Client: The target is a DUF309 domain-containing protein from Cyanophyceae. Its helical site mixes aromatic and aliphatic side chains with charges of both signs. How does a nanobody cover the greasy parts while satisfying the polar groups between them?

Target: MPSSSFWQGVTQFNQQQFYDCHDTFEELWMEAPIYDRAFYQGLLQIAVGCYHLSNSNWRGAVILLGEGMGRLEKYEPFYYQVNVSQLLDESNQLLDQLKEIGEEEIINWVEHFQATSLPKIVTVKEENNDS

Starting nanobody: QVQLQESGGGLVQPGGSLRLSCAASGSIISGFDVGWYRQAPGKQREPVAISFSEVFSMYAEPVKGRFTISRDNAQNKVYLQMNSLKPEDTAVYYCWLYDFDPEEESWGQGTQVTVSS

Here is the predicted structure of the unmutated complex.
């Protein structure tokens, strides 16, 4: 059962407060049982990858997005009520865009990119309420 | 099977420095989490510093700003530079490697660090 700190980290992630999100998920990792560490690590690295992107650090963004996605693969499709597959799909779309533009274009790309291109942590229960 | 061998522990005065080294064999460390845990007398083993990649590391709060982890993937080694050592840093320090597929931890035998005047 995830803690209130976990949901705080999710909120920080979705509000694009990636530095605060990093601190929250780092603390969760330090206290987590071994089987949950890769989950928190994956979320943490995607958040830090997005932070590096906002600072025009192409290499840090590409490396951390890729590493974070790799950590999350075994938790697909859902874990702790998180739609992990959707997070991976959105993160992969971002990673593909970064690889396509390359390091030399990162500053111009960041100046014009849309915050809606950043991945979100989506919960699984929203779909059941639409009908 | 990954084997880990630590070196560099010893006796040091408060304020001094040590550099721990861990050599891995049986696999390359690239793609694994590697780092250091410690166990003080009468306490549980706790993480100290973990390198998740060449660009991402985490540190336990008591050592932030004083310890630096680094990895050398080409030489298959991980290091812990420990500066401004305090008596509270006295512990056995263990090299640690985590392989997430299959999920396995590997531990070194440990090296004693003693900070005393």
């Amino acid at each position: 059962m995830p803690s209130s700190s976990f949901w705080q980290g999710v909120t920080q992630f979705n509000q694009q407060q990636f530095y605060d999100c990093h601190d929250t998920f780092e603390e969760l990792w330090m206290e987590a049982p071994i089987y949950d560490r890769a989950f928190y690590q994956g979320l943490l690295q995607i958040a830090v990858g997005c932070y590096h992107l906002s600072n025009s650090n192409w290499r840090g963004a590409v490396i951390l997005l890729g590493e974070g996605m790799g950590r999350l693969e075994k938790y697909e499709p859902f874990y702790y009520q998180v739609n992990v597959s959707q997070l991976l799909d959105e993160s992969n779309q971002l990673l593909d865009q970064l690889k396509e533009i390359g390091e030399e274009e990162i500053i111009n790309w960041v100046e014009h990119f849309q915050a809606t291109s950043l991945p979100k942590i989506v919960t699984v229960k929203e779909e059941n309420n639409d009908s | 099977q990954v084997q880990l061998q630590e070196s560099g522990g010893g006796l040091v005065q408060p304020g001094g420095s040590l550099r721990l080294s861990c050599a891995a064999s049986g696999s390359i460390i690239s793609g694994f989490d590697v780092g250091w845990y410690r166990q003080a007398p009468g306490k549980q083993r706790e993480p100290v510093a973990i390198s998740f990649s060449e660009v991402f590391s985490m540190y336990a709060e008591p050592v932030k700003g004083r310890f630096t982890i680094s990895r050398d993937n080409a030489q298959n080694k991980v290091y812990l530079q420990m500066n401004s050592l305090k008596p509270e840093d006295t512990a056995v320090y263990y090299c640690w490697l985590y392989d997430f597929d299959p999920e396995e931890e590997s531990w070194g035998q440990g090296t004693q660090v003693t900070v005393s005047s």

Consultant: We can examine that through mutations to the binder, numbered sequentially along the chain rather than by an antibody scheme. All structures and binding changes here are computed, not measured.

Client: Does S53E/Y59G/F100L raise binding over the starting design?

Consultant: It doesn't; predicted binding falls sharply. Originally, binder Ser53 hydrogen-bonds to target Glu67, binder Phe100 rests against target Arg71, and binder Tyr59 only grazes the surface. The variant cannot be placed reliably. A glutamate beside target Glu67 might be repelled, but no single mutation can be blamed.

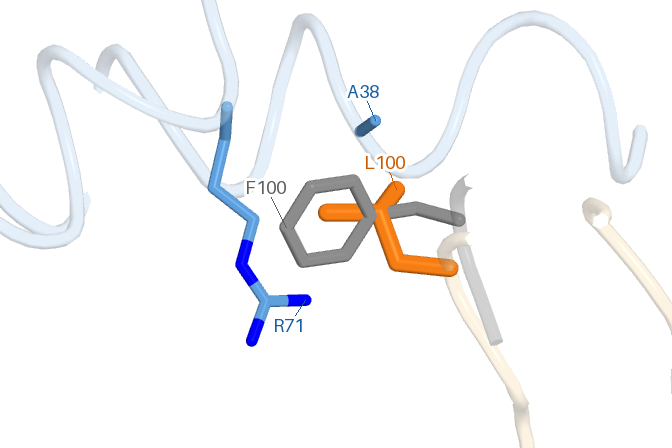
Binder mutation F100L near target Ala38 and Arg71, with the old side chain gray, the new one orange and target residues blue. Dashes in these pictures mark polar contacts in a single prediction; some don't hold up in repeat predictions, and the text doesn't count them.

Client: Does F100P favour binding or disfavour it?

Consultant: Neither, the prediction suggests. Proline gives up this CDR3 position's contact with target Arg71, so the aromatic ring seems dispensable. The starting design stays.

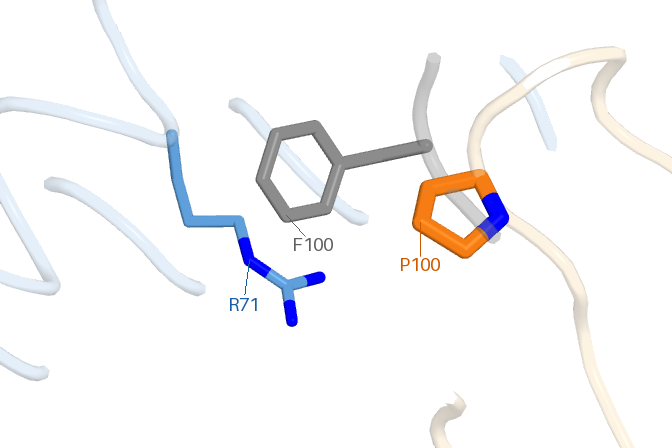
Binder mutation F100P beside target Arg71.

Client: Is the E54W variant a stronger or a weaker binder than the best design so far?

Consultant: A much weaker one, as modelled. Binder Glu54, in CDR2, has no lasting target contact, and the variant has no dependable bound arrangement, so the contacts don't explain the loss.

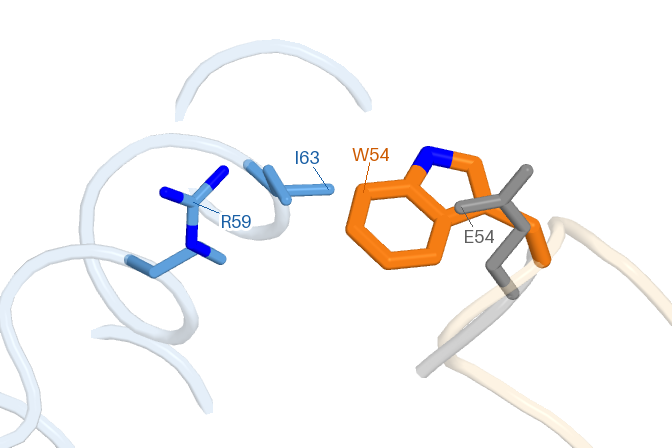
Binder mutation E54W near target Arg59 and Ile63.

Client: Does the F52V/E54N/Y59F variant bind less well?

Consultant: Yes, it is predicted to. Binder Phe52 lies against target Trp29 and Gln41, while the other two positions contribute little contact. Valine may be too small to replace the ring, though three mutations and an uncertain placement leave the cause open.

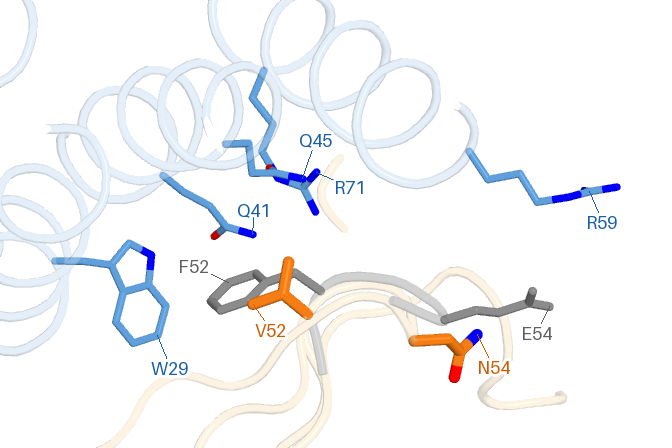
Binder mutations F52V/E54N with target Trp29, Gln41, Gln45, Arg59 and Arg71.

Client: What would you expect E103D to do to binding, if anything?

Consultant: Probably strengthen it. In CDR3, binder Asp103 keeps glutamate's salt bridge to target Lys74 and adds packing against target Tyr35. Elsewhere, binder Phe52 gains packing and a backbone hydrogen bond with target Arg71, while binder Val55 eases off target Ile63. The shorter acid may seat the loop more snugly. E103D is carried forward.

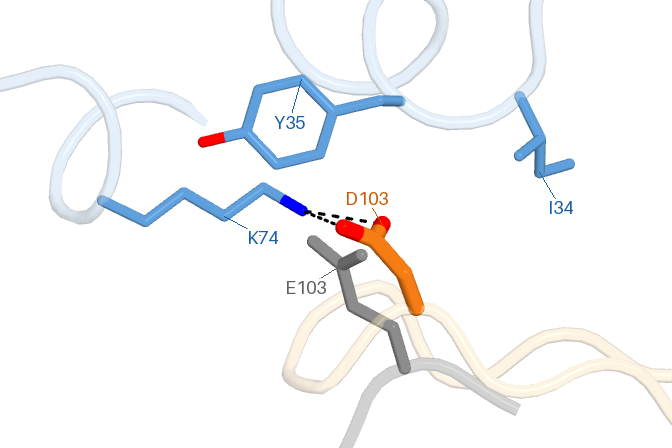
Binder mutation E103D with target Ile34, Tyr35 and Lys74.

Client: How would you characterise the impact of F52L on the bound state?

Consultant: The modelled complex is greatly destabilised. Leucine retains contact with target Gln41 and the backbone bond to target Arg71, but no longer packs against that arginine or target Trp29. In this setting, a flat ring seems to fit those broad side chains better than a branched one.

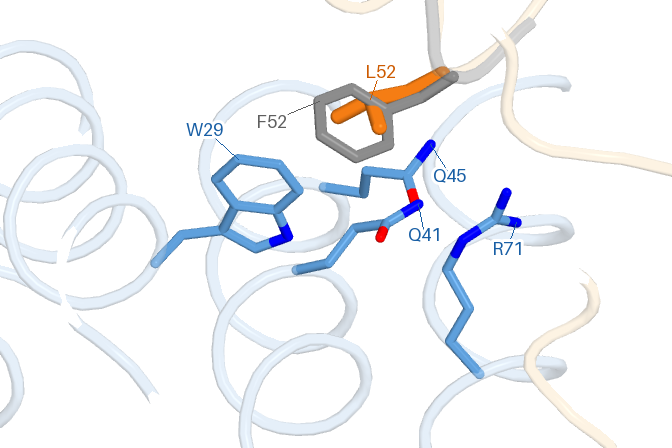
Binder mutation F52L with target Trp29, Gln41, Gln45 and Arg71.

Client: Say whether V55Y/Y98K/F100T raises binding.

Consultant: It doesn't; computed binding drops steeply. Binder Tyr55 reaches target His52, Arg59, Gly60, Ile63 and Leu64, far more than valine does. But binder position 98 loses target Ile34, position 100 loses target Arg71 and Lys74, and the hydrogen bonds from binder Phe52 and Ser53 disappear. Extra contact in one loop apparently cannot repay such widespread losses.

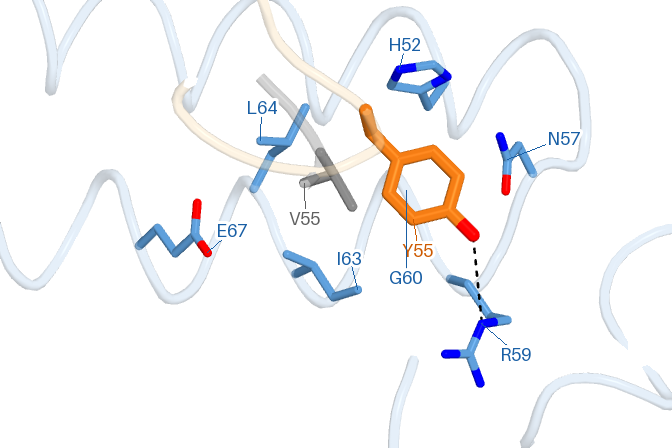
Binder mutation V55Y among target His52, Arg59, Gly60, Ile63 and Leu64.

Client: Does F100Y favour binding or disfavour it?

Consultant: Neither, it seems from the prediction. Tyrosine keeps the packing against target Arg71 and the backbone bond to target Lys74, and also reaches target Ala38 and Gly70. The wider contact brings no evident benefit, so the E103D variant remains the best design so far.

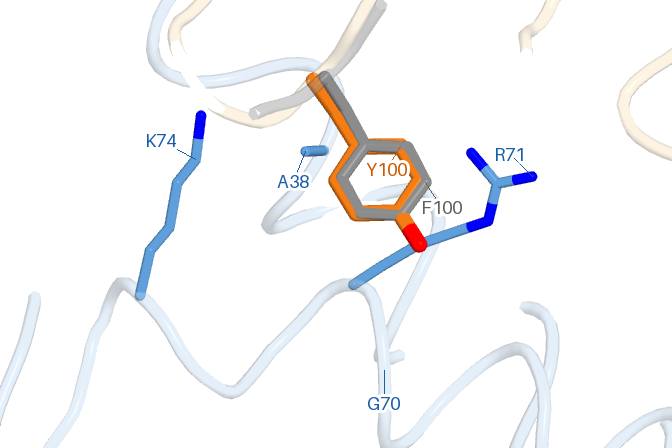
Binder mutation F100Y with target Ala38, Gly70, Arg71 and Lys74.

Client: Which describes the F52Y variant, a stronger binder or a weaker one?

Consultant: A far weaker one, by prediction. Tyrosine still meets target Trp29 and Gln41, even hydrogen-bonding to the tryptophan, but loses both interactions with target Arg71. Binder Asp103 also leaves target Tyr35. Accommodating the hydroxyl may shift the whole fit.

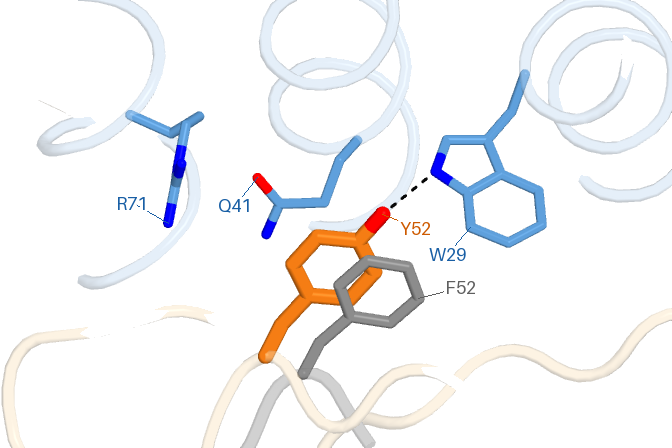
Binder mutation F52Y with target Trp29, Gln41 and Arg71.

Client: Does F52Y/F56Y/Y59N bind less well than the best design so far?

Consultant: Yes, less well in the model. Here binder Tyr52 keeps the backbone bond to target Arg71 but loses the packing. Binder Tyr56 hydrogen-bonds to target His22 while giving up target Gln41 and Gln45, and binder Asn59 stays peripheral. F52Y is a suspect, given its effect alone.

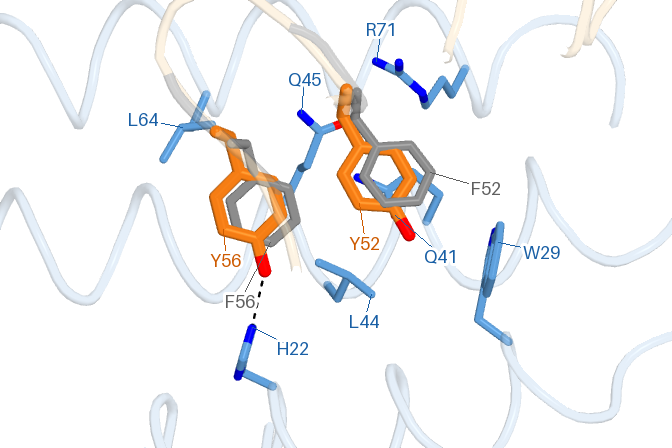
Binder mutations F52Y/F56Y with target His22, Trp29, Gln41, Leu44 and Arg71.

Client: What would you expect from F56Y alone?

Consultant: Probably stronger binding. This CDR2 ring stays against target His22, Leu44 and Val48, trading contact with target Gln41, Gln45 and Leu64 for a hydrogen bond to target Glu26. Tyrosine plausibly suits a greasy pocket with a polar rim. Binder Lys64 loses its salt bridge to that glutamate, but binder Glu54 gains one to target Arg59, and binder Val55 settles onto target Ile63 and Leu64. F56Y is kept alongside E103D.

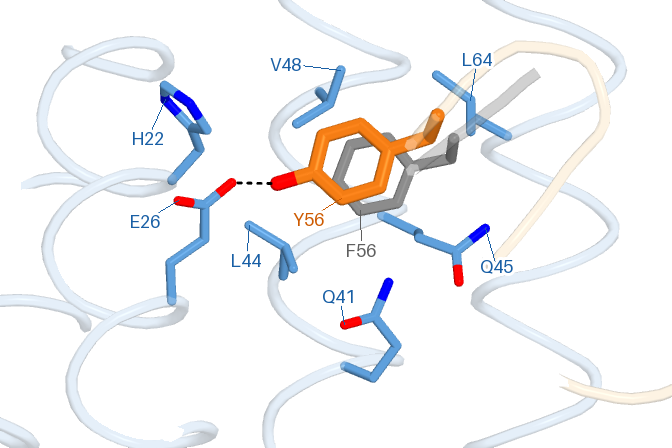
Binder mutation F56Y with target His22, Glu26, Leu44, Val48 and Leu64.

Client: How does D33E/S53D/Y56R affect the bound state?

Consultant: It is predicted to be severely destabilised, with no trustworthy placement. The mutations alter the binder's partners for target Arg71, Glu67 and Glu26 together. An acid facing target Glu67 and an arginine in a largely hydrophobic pocket are both plausible liabilities, but neither is isolated.

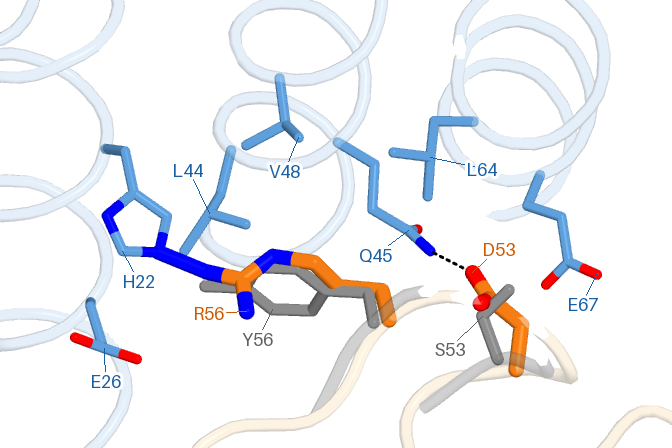
Binder mutations S53D/Y56R with target His22, Glu26, Leu44, Val48 and Glu67.

Client: Does F32Y/D33N/F52L raise binding?

Consultant: It doesn't; predicted binding is flat, and the variant is not kept. In CDR1, binder position 32 still has no stable contact, while Asn33 exchanges aspartate's salt bridge with target Arg71 for a hydrogen bond to target Gln41. Binder Leu52 now holds on to target Trp29, and its backbone bond moves to target Gln41. Leucine's cost therefore seems to depend on its surroundings.

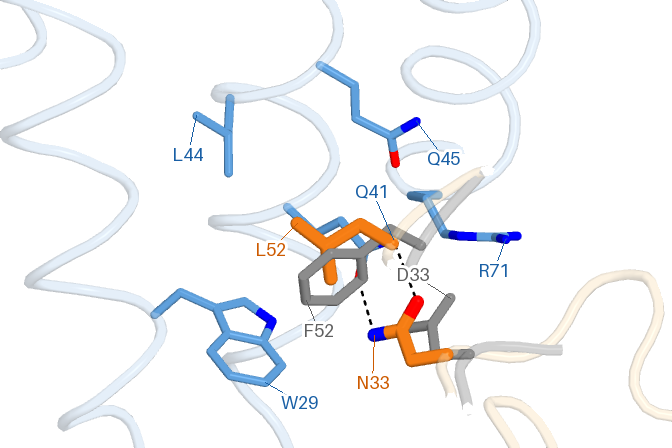
Binder mutations D33N/F52L with target Trp29, Gln41, Leu44 and Arg71.

Client: Does G31P/F52L/F100P favour binding or disfavour it?

Consultant: Disfavours it, as computed. Binder Leu52 touches target Trp29 and Gln41 but makes no backbone bond to the target. Binder Pro31 merely brushes target Arg71, and binder Pro100 keeps target Arg71 and Lys74 while losing target Gly70. Leucine may be the burden, though this variant alone cannot show it.

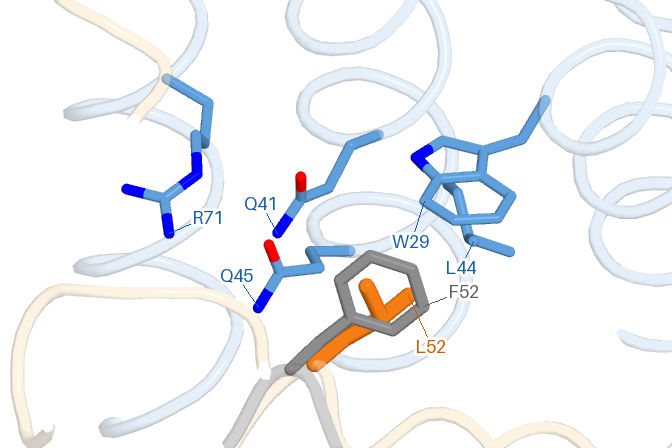
Binder mutation F52L with target Trp29, Gln41, Leu44, Gln45 and Arg71.

Client: Is G31P/F32Y/F100P a stronger or a weaker binder than the best design so far?

Consultant: A stronger one, by prediction. Binder positions 31 and 32 previously have no stable contact; now Pro31 makes a backbone hydrogen bond to target Arg71 and Tyr32 skims it. Binder Pro100 preserves the packing on that arginine and the backbone bond to target Lys74. Binder Asp33 adds a hydrogen bond to target Gln41, although binder Phe52 loses its backbone bond. The prolines may stiffen the loops in a useful shape, but credit belongs to the three mutations together, and all are carried forward.

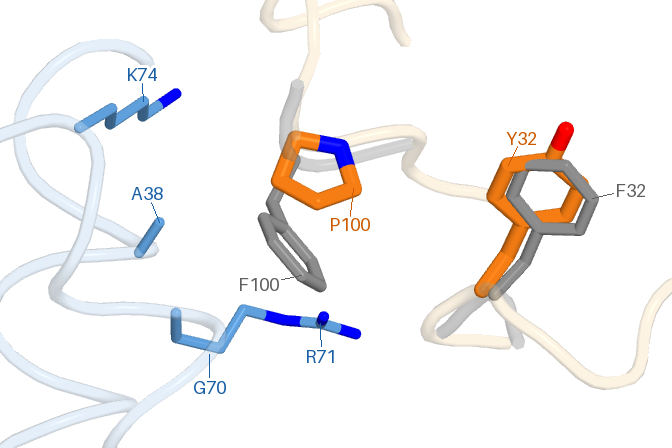
Binder mutations F32Y/F100P with target Ala38, Gly70, Arg71 and Lys74.

Client: Does the P100L variant bind less well?

Consultant: Yes, that is the prediction. Leucine keeps proline's contacts and adds packing against target Lys74, and binder Phe52 regains its backbone bond. Yet binder Pro31 and Asp33 lose their hydrogen bonds to target Arg71 and Gln41, respectively. Proline at binder position 100 may help indirectly, by supporting CDR1's placement.

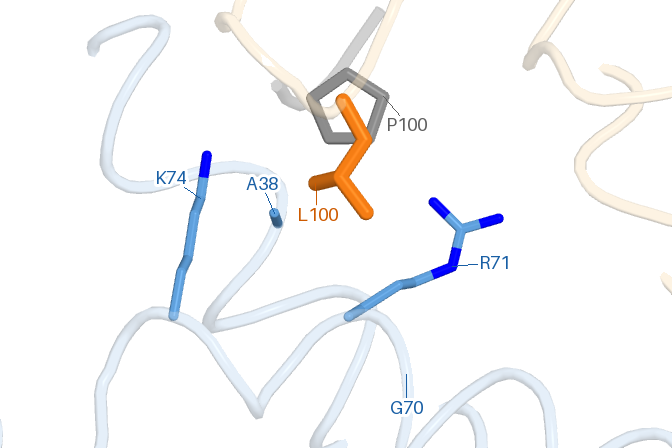
Binder mutation P100L with target Ala38, Gly70, Arg71 and Lys74.

Client: Which design is best overall?

Consultant: The one carrying G31P/F32Y/F56Y/F100P/E103D. It is predicted to bind far better than the start, with a confidently modelled interface.

Final nanobody: QVQLQESGGGLVQPGGSLRLSCAASGSIISPYDVGWYRQAPGKQREPVAISFSEVYSMYAEPVKGRFTISRDNAQNKVYLQMNSLKPEDTAVYYCWLYDPDPDEESWGQGTQVTVSS

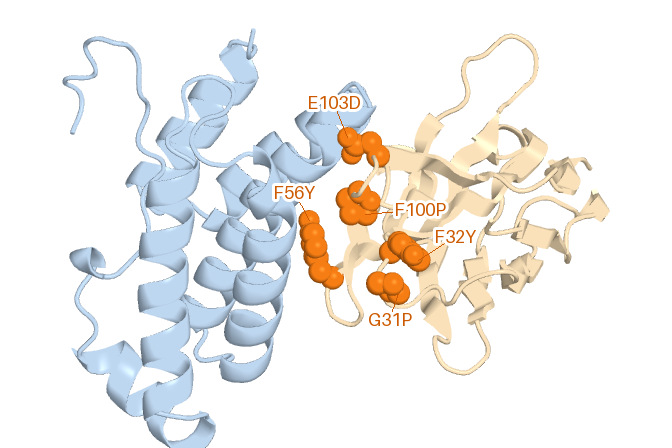
The whole final complex, with the target pale blue, the binder pale orange and side chains that differ from the start as orange spheres.

Client: So what does this target want from a binder?

Consultant: The predictions favour an aromatic CDR2 core: binder Phe52 against target Trp29, Gln41 and Leu44, and binder Tyr56 covering target Leu44 and Val48 while bonding to target Glu26. Around it, binder Ile50, Val55, Met58 and Tyr98 supply hydrophobic packing.

They also favour polar partners at the edges: binder Asp33 for target Arg71, binder Ser53 for target Glu67, and the short binder Asp103 for target Lys74. Binder position 100 tolerates phenylalanine, tyrosine or proline, with proline preferred to leucine once Pro31 and Tyr32 are present.

They argue against replacing binder Phe52 on its own or putting tryptophan at binder position 54. Less certainly, since these come only in combinations, they discourage an acid at binder position 53 and positive charges at 56 or 98. Above all, they disfavour adding contact in one place at the cost of packing and hydrogen bonds elsewhere.